Client: The target is an ACR family protein from Pseudomonadota, possibly just one domain of it: MLARVRACGAWALCALFAVPAWAETLPRQTVTLDDGRHEHTLYVEVARTASERARGLMERESLAENAGMLFLYDREQPSSNAYWMYKTRIPLDIAFIGGDGVIRSLRTMPPCHATSSRDCPVYPAGAPFRAALEANAGYFDAHDLAVGDRVDLSAWLAP

The starting minibinder is: NEALFEMMLKMNDKELTAFQEKIFKATLEELERLDAEGDQKKIDEVIAFYADFKKMAKEVPKPKQ

Consultant: All the structures and binding effects here are predicted rather than measured, and they may be mistaken.

Client: The binder's Asp35, in helix 2, hydrogen-bonds to the target's Thr49 and Ser51 and to the backbone of Ala50 and Ser51. Is the D35S mutant better, worse or the same for binding?

Consultant: Far worse, by prediction, with no reliable placement on the target. Aspartate probably caps the start of the target helix there, accepting several hydrogen bonds in a way that short, neutral serine cannot.

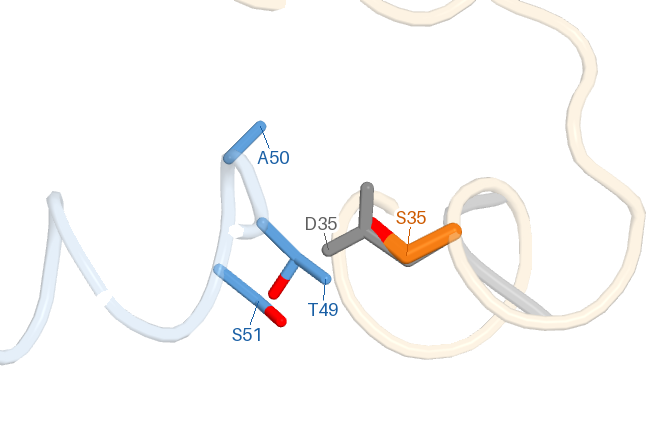
D35S laid onto the earlier pose near the target's Thr49, Ala50 and Ser51, with the old side chain gray, the new one orange and target residues blue. Only one of the repeated predictions is pictured each time, with dashes for its possible hydrogen bonds; some don't hold up in repeat predictions, and the text doesn't count them.

Client: Glu21, in binder helix 2, lies against the target's Lys87 and forms a salt bridge with it. Is E21D a neutral change?

Consultant: No, it's predicted to be beneficial, and it becomes the best design so far. Asp21 keeps the salt bridge and adds a hydrogen bond to the target's Tyr86, while the binder's Phe24 gains contact with Lys87. The shorter acid seems better placed to reach both partners.

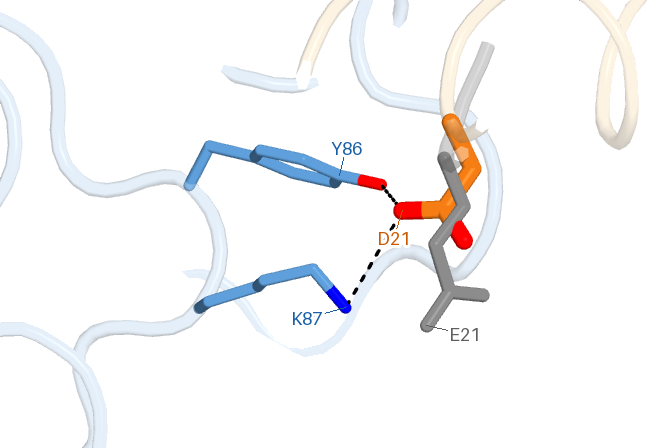
E21D with the target's Tyr86 and Lys87.

Client: That Phe24 nestles among the target's Met58, Trp84, Tyr86 and Lys87. Should F24M go into affinity maturation?

Consultant: No; it's predicted to undermine binding badly. Methionine still reaches Met58 and Lys87 but loses both aromatic partners, and the binder's Gln20 gives up two hydrogen bonds. This patch probably needs a broad, flat ring.

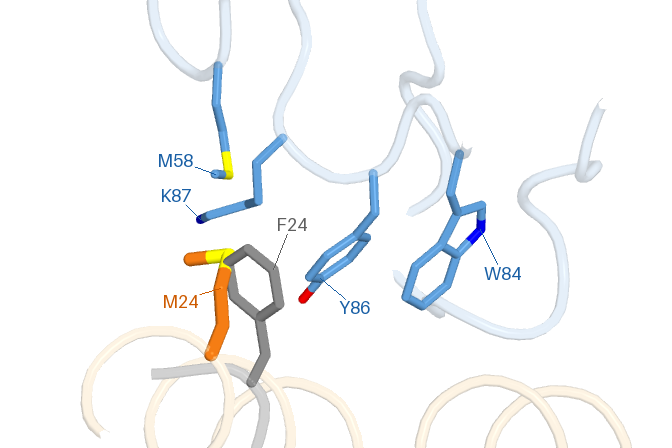
F24M with the target's Met58, Trp84, Tyr86 and Lys87.

Client: Lys54, in binder helix 3, rests on the target's Trp84. How does binding shift, if at all, with K54R?

Consultant: It shifts upward in the prediction, so K54R joins E21D in the best design so far. Arg54 still rests on Trp84, and the binder's Lys58 regains a contact with the target's Arg118. Arginine's flat, charged end may lie against the tryptophan ring better than lysine's amine does.

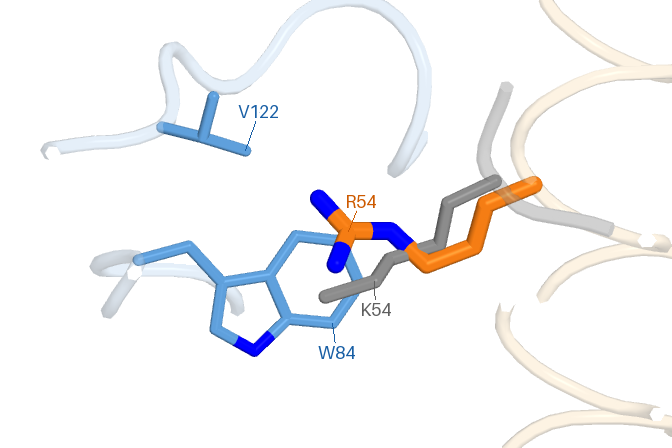
K54R with the target's Trp84 and Val122.

Client: Ala57, also in binder helix 3, hydrogen-bonds through its backbone to the target's Arg118. What would you expect from A57P?

Consultant: Expect much weaker binding. Pro57 only grazes Arg118, and the binder's Gln20 loses its hold on both that residue and the target's Ser117. Proline probably distorts the helix and displaces the backbone that holds the arginine.

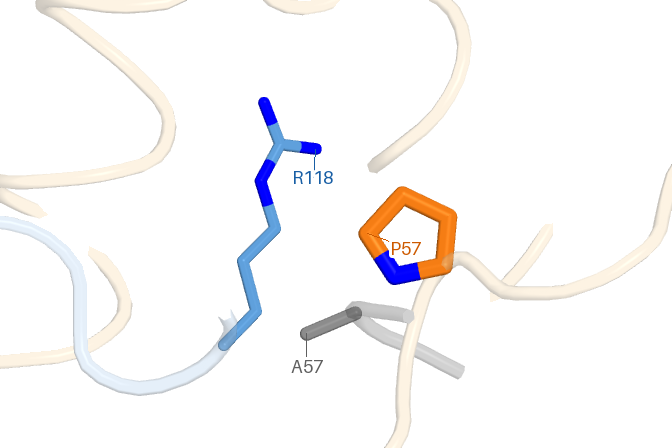
A57P with the target's Arg118.

Client: Pro61, in the binder's tail loop, just brushes the target's Arg118. How does P61F compare with the best design so far?

Consultant: It's predicted to be far worse, and no trustworthy complex emerges. Proline may matter for stiffening the tail, where the binder's Val60 and Lys62 engage the target's Arg118 and Asp119.

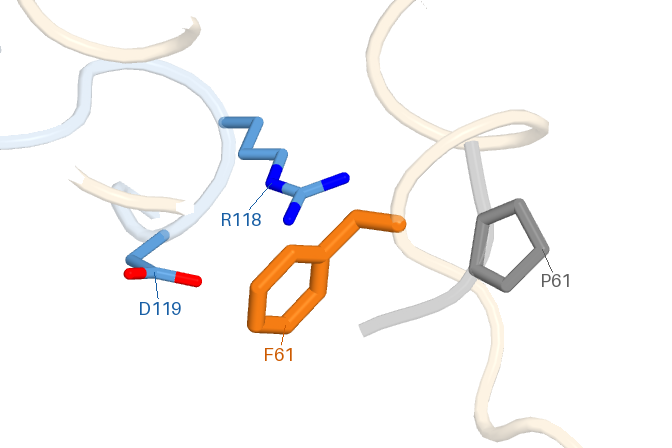
P61F laid onto the earlier pose near the target's Arg118 and Asp119.

Client: Leu28, in binder helix 2, sits against the target's Ala54 and Arg55. Is L28Y neutral for binding?

Consultant: No, it's predicted to be very detrimental. Tyr28 contacts the target's Trp22, Ser51 and Arg55 but leaves Ala54, and the salt bridge from the binder's Glu32 to Arg55 breaks. The ring is probably too large for the space leucine fills.

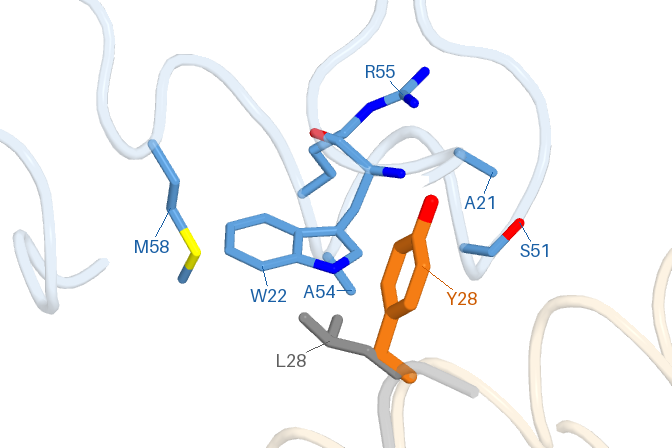
L28Y with the target's Ala21, Trp22, Ser51, Ala54, Arg55 and Met58.

Client: Lys25, in the same binder helix, has no lasting contact with the target. Is K25A worth taking forward?

Consultant: No; it's predicted to weaken binding. Ala25 makes no steady contact either, but the binder's Asp21 loses its salt bridge to the target's Lys87, and Leu28 slips from the target's Ala54 toward Ser51. Lysine may help position its neighbors, though the contacts don't show how.

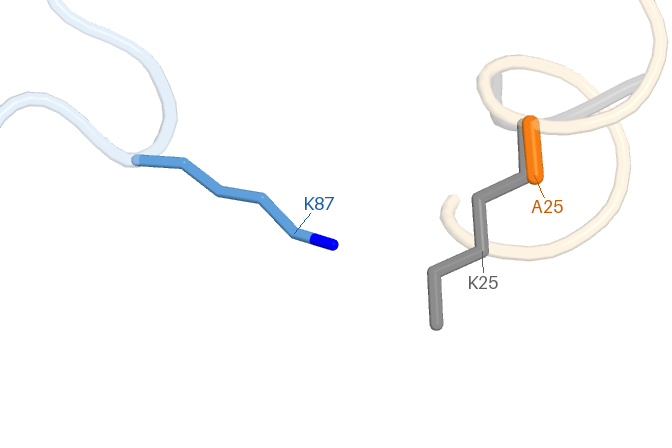
K25A with the target's Lys87.

Client: Tyr50, in binder helix 3, leans on the target's Trp84. Does binding shift with Y50F?

Consultant: It hardly shifts in the prediction, so tyrosine stays. Phe50 keeps the contact with Trp84, which suggests that the hydroxyl contributes little.

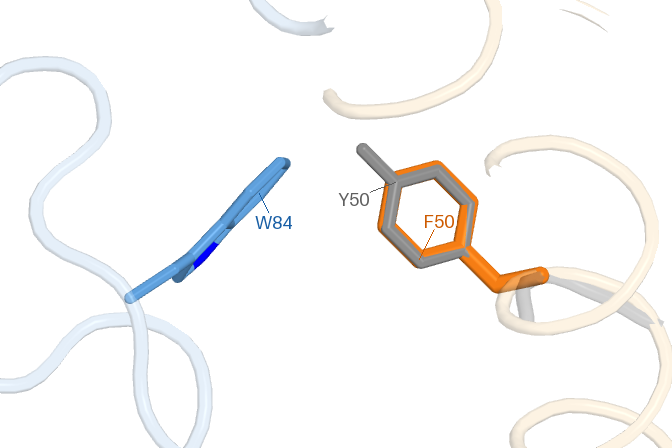
Y50F with the target's Trp84, the old binder laid onto the new pose.

Client: Back to the binder's Asp35, with its hydrogen bonds to the target's Thr49, Ala50 and Ser51. What would you expect from D35R?

Consultant: Expect far weaker binding. As with serine, there's no dependable pose. Arginine is bulky, positive and a hydrogen-bond donor, so both mutants fit the idea that this helix end wants a compact, negative acceptor.

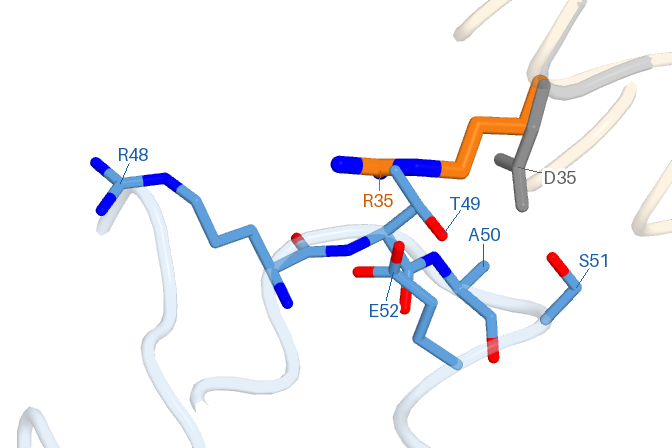
D35R laid onto the earlier pose near the target's Arg48, Thr49, Ala50, Ser51 and Glu52.

Client: Thr27, in binder helix 2, doesn't touch the target consistently. Is the T27Y mutant better, worse or the same?

Consultant: Better, by prediction, so the best design so far now carries T27Y along with E21D and K54R. Tyr27 makes only glancing contact with the target's Ala54, too little to explain the gain. It might fill space at the interface edge or steady the binder's own fold.

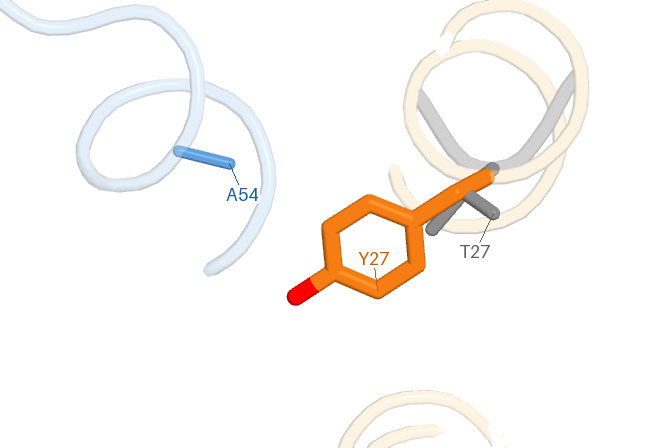
T27Y with the target's Ala54.

Client: With Tyr27 beside it, the binder's Leu28 still sits against the target's Ala54 and Arg55. Is L28Y a neutral change in this setting?

Consultant: No, it's again predicted to be strongly detrimental. Tyr28 touches the target's Ser51 and Arg55, but the Ala54 contact and the binder's Glu32 salt bridge vanish as before. Seeing both losses twice strengthens the case for crowding.

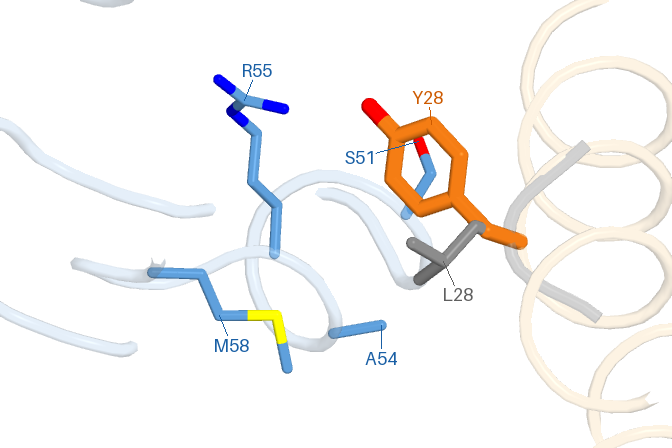
L28Y with the target's Ser51, Ala54, Arg55 and Met58.

Client: The binder's Pro61 still only skims the target's Arg118. Should P61F go into maturation alongside Tyr27?

Consultant: No; predicted binding falls sharply. This time there is a pose, with Phe61 against the target's Ser116 and Arg118 and its backbone hydrogen-bonded to Arg118. But the binder's Gln20 and Ala57 both lose their hydrogen bonds to that arginine, so the new contacts seem to displace more valuable ones.

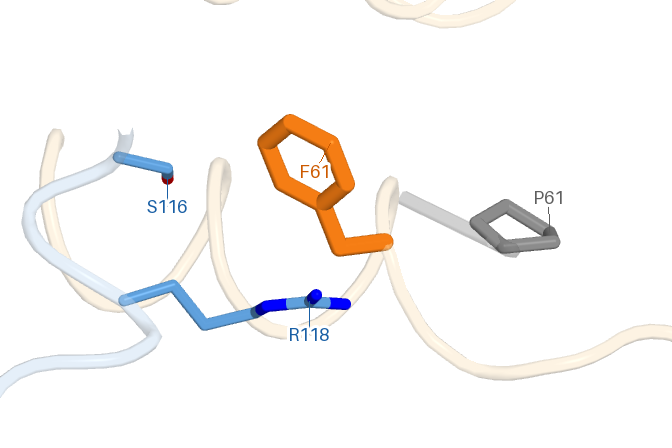
P61F with the target's Ser116 and Arg118, the old binder laid onto the new pose.

Client: How does binding shift if the binder's Tyr50, which leans on the target's Trp84, takes the mutation Y50I?

Consultant: It shifts well downward in the prediction. Ile50 keeps no steady contact with the target. Since phenylalanine is tolerated, hydrophobicity alone seems insufficient, and reaching Trp84 probably takes an aromatic ring.

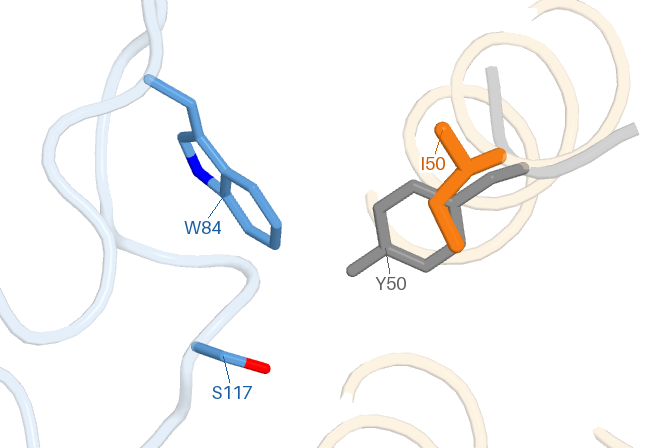
Y50I with the target's Trp84 and Ser117.

Client: What would you expect from P61E, replacing the binder proline that lightly touches the target's Arg118?

Consultant: Expect weaker binding. Glu61 lies against Arg118 but brings its negative charge close to the target's Asp119. Repulsion may contribute, though phenylalanine also does poorly, so losing proline's rigidity could be the shared cause.

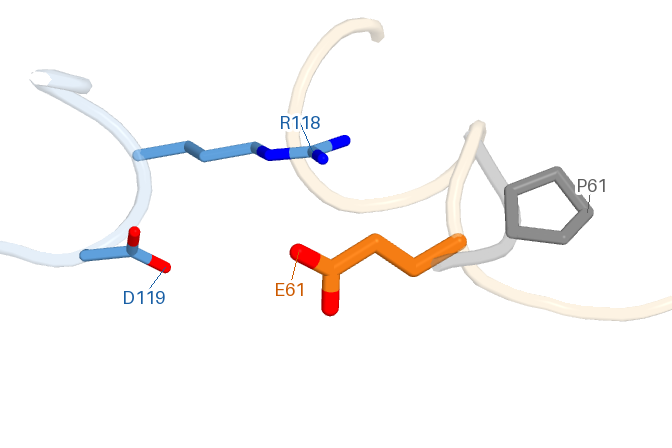
P61E with the target's Arg118 and Asp119.

Client: Gln40, in binder helix 3, makes no regular contact with the target. Is Q40L better, worse or the same?

Consultant: About the same, by prediction, and it isn't kept. Leu40 doesn't engage the target either, so its hydrophobic side chain probably has nothing there to bury against.

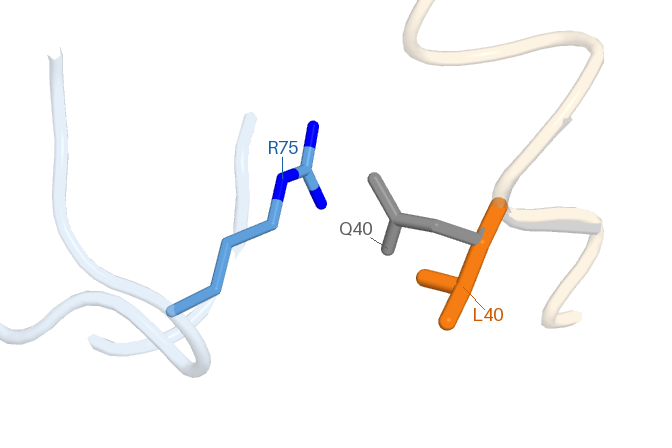
Q40L with the target's Arg75.

Client: Glu32, in binder helix 2, touches the target's Ser51 and forms a salt bridge with Arg55. Is E32D neutral?

Consultant: Yes, it's predicted to be roughly neutral, and glutamate stays. Asp32 keeps the salt bridge and hydrogen-bonds to Ser51. The charge seems to matter more than the length, perhaps because the flexible arginine can meet either acid.

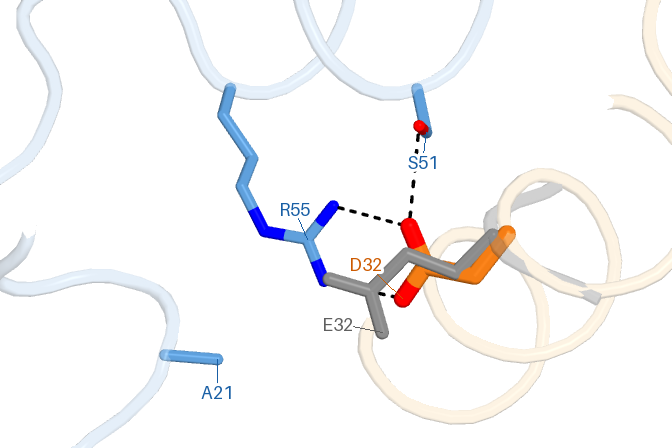
E32D with the target's Ala21, Ser51 and Arg55.

Client: Leu16, in binder helix 2, has only slight contact with the target's Arg118. Should L16Y go into affinity maturation?

Consultant: No; it's predicted to undermine binding severely. Tyr16 settles against Arg118, but the binder's Gln20 loses its contacts with that residue and its hydrogen bond to the target's Ser116. The ring probably intrudes on that polar network.

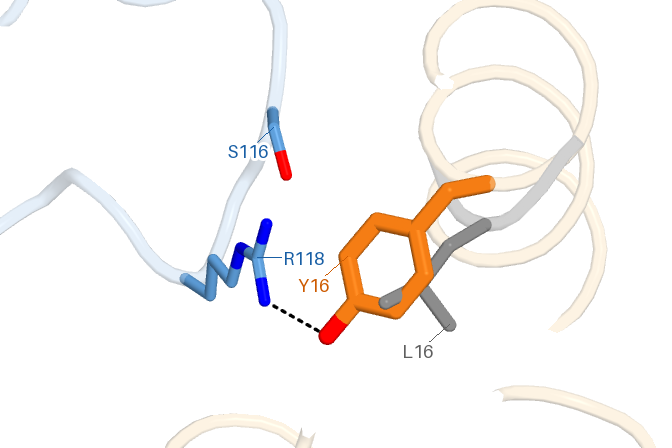
L16Y with the target's Ser116 and Arg118.

Client: Which design comes out best overall?

Consultant: The E21D/T27Y/K54R mutant, which has a confidently modelled interface and is predicted to bind far better than the start: NEALFEMMLKMNDKELTAFQDKIFKAYLEELERLDAEGDQKKIDEVIAFYADFRKMAKEVPKPKQ

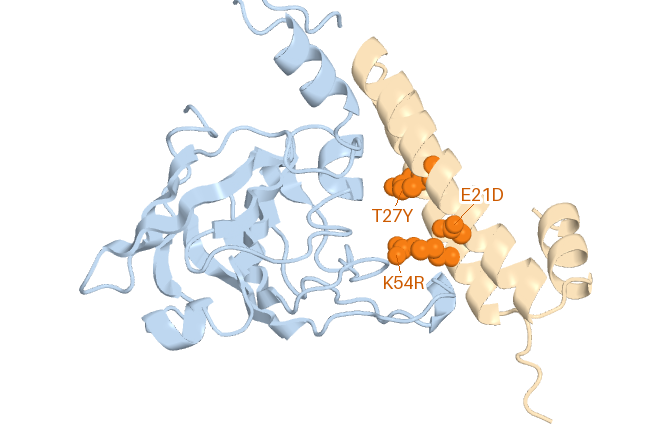
The final complex, with the target pale blue, the binder pale orange and the side chains that differ from the start as orange spheres.

Client: So what does this target want from a binder?

Consultant: The predictions favor an aromatic center, with the binder's Phe24 among the target's Met58, Trp84, Tyr86 and Lys87, and with tyrosine or phenylalanine at binder position 50 and arginine at 54 against Trp84.

Around it they favor well-placed acids on the binder: Asp35 at the target helix beginning near Ala50, Asp21 between the target's Tyr86 and Lys87, and either acid at 32 facing the target's Arg55. The binder's Leu28 suits the snug space by the target's Ala54, while its Tyr27 and Lys25 help for less obvious reasons.

At the other end, the target's Ser116 to Arg118 stretch is held by the binder's Gln20 and the backbone of Ala57 and Val60, with Pro61 probably bracing the tail.

The predictions argue against large rings at binder positions 16, 28 and 61, proline at 57, an acid at 61, and giving up Asp35 or the rings at 24 and 50. A new contact with the target seems a poor trade when it disturbs the hydrogen bonds or salt bridges already there.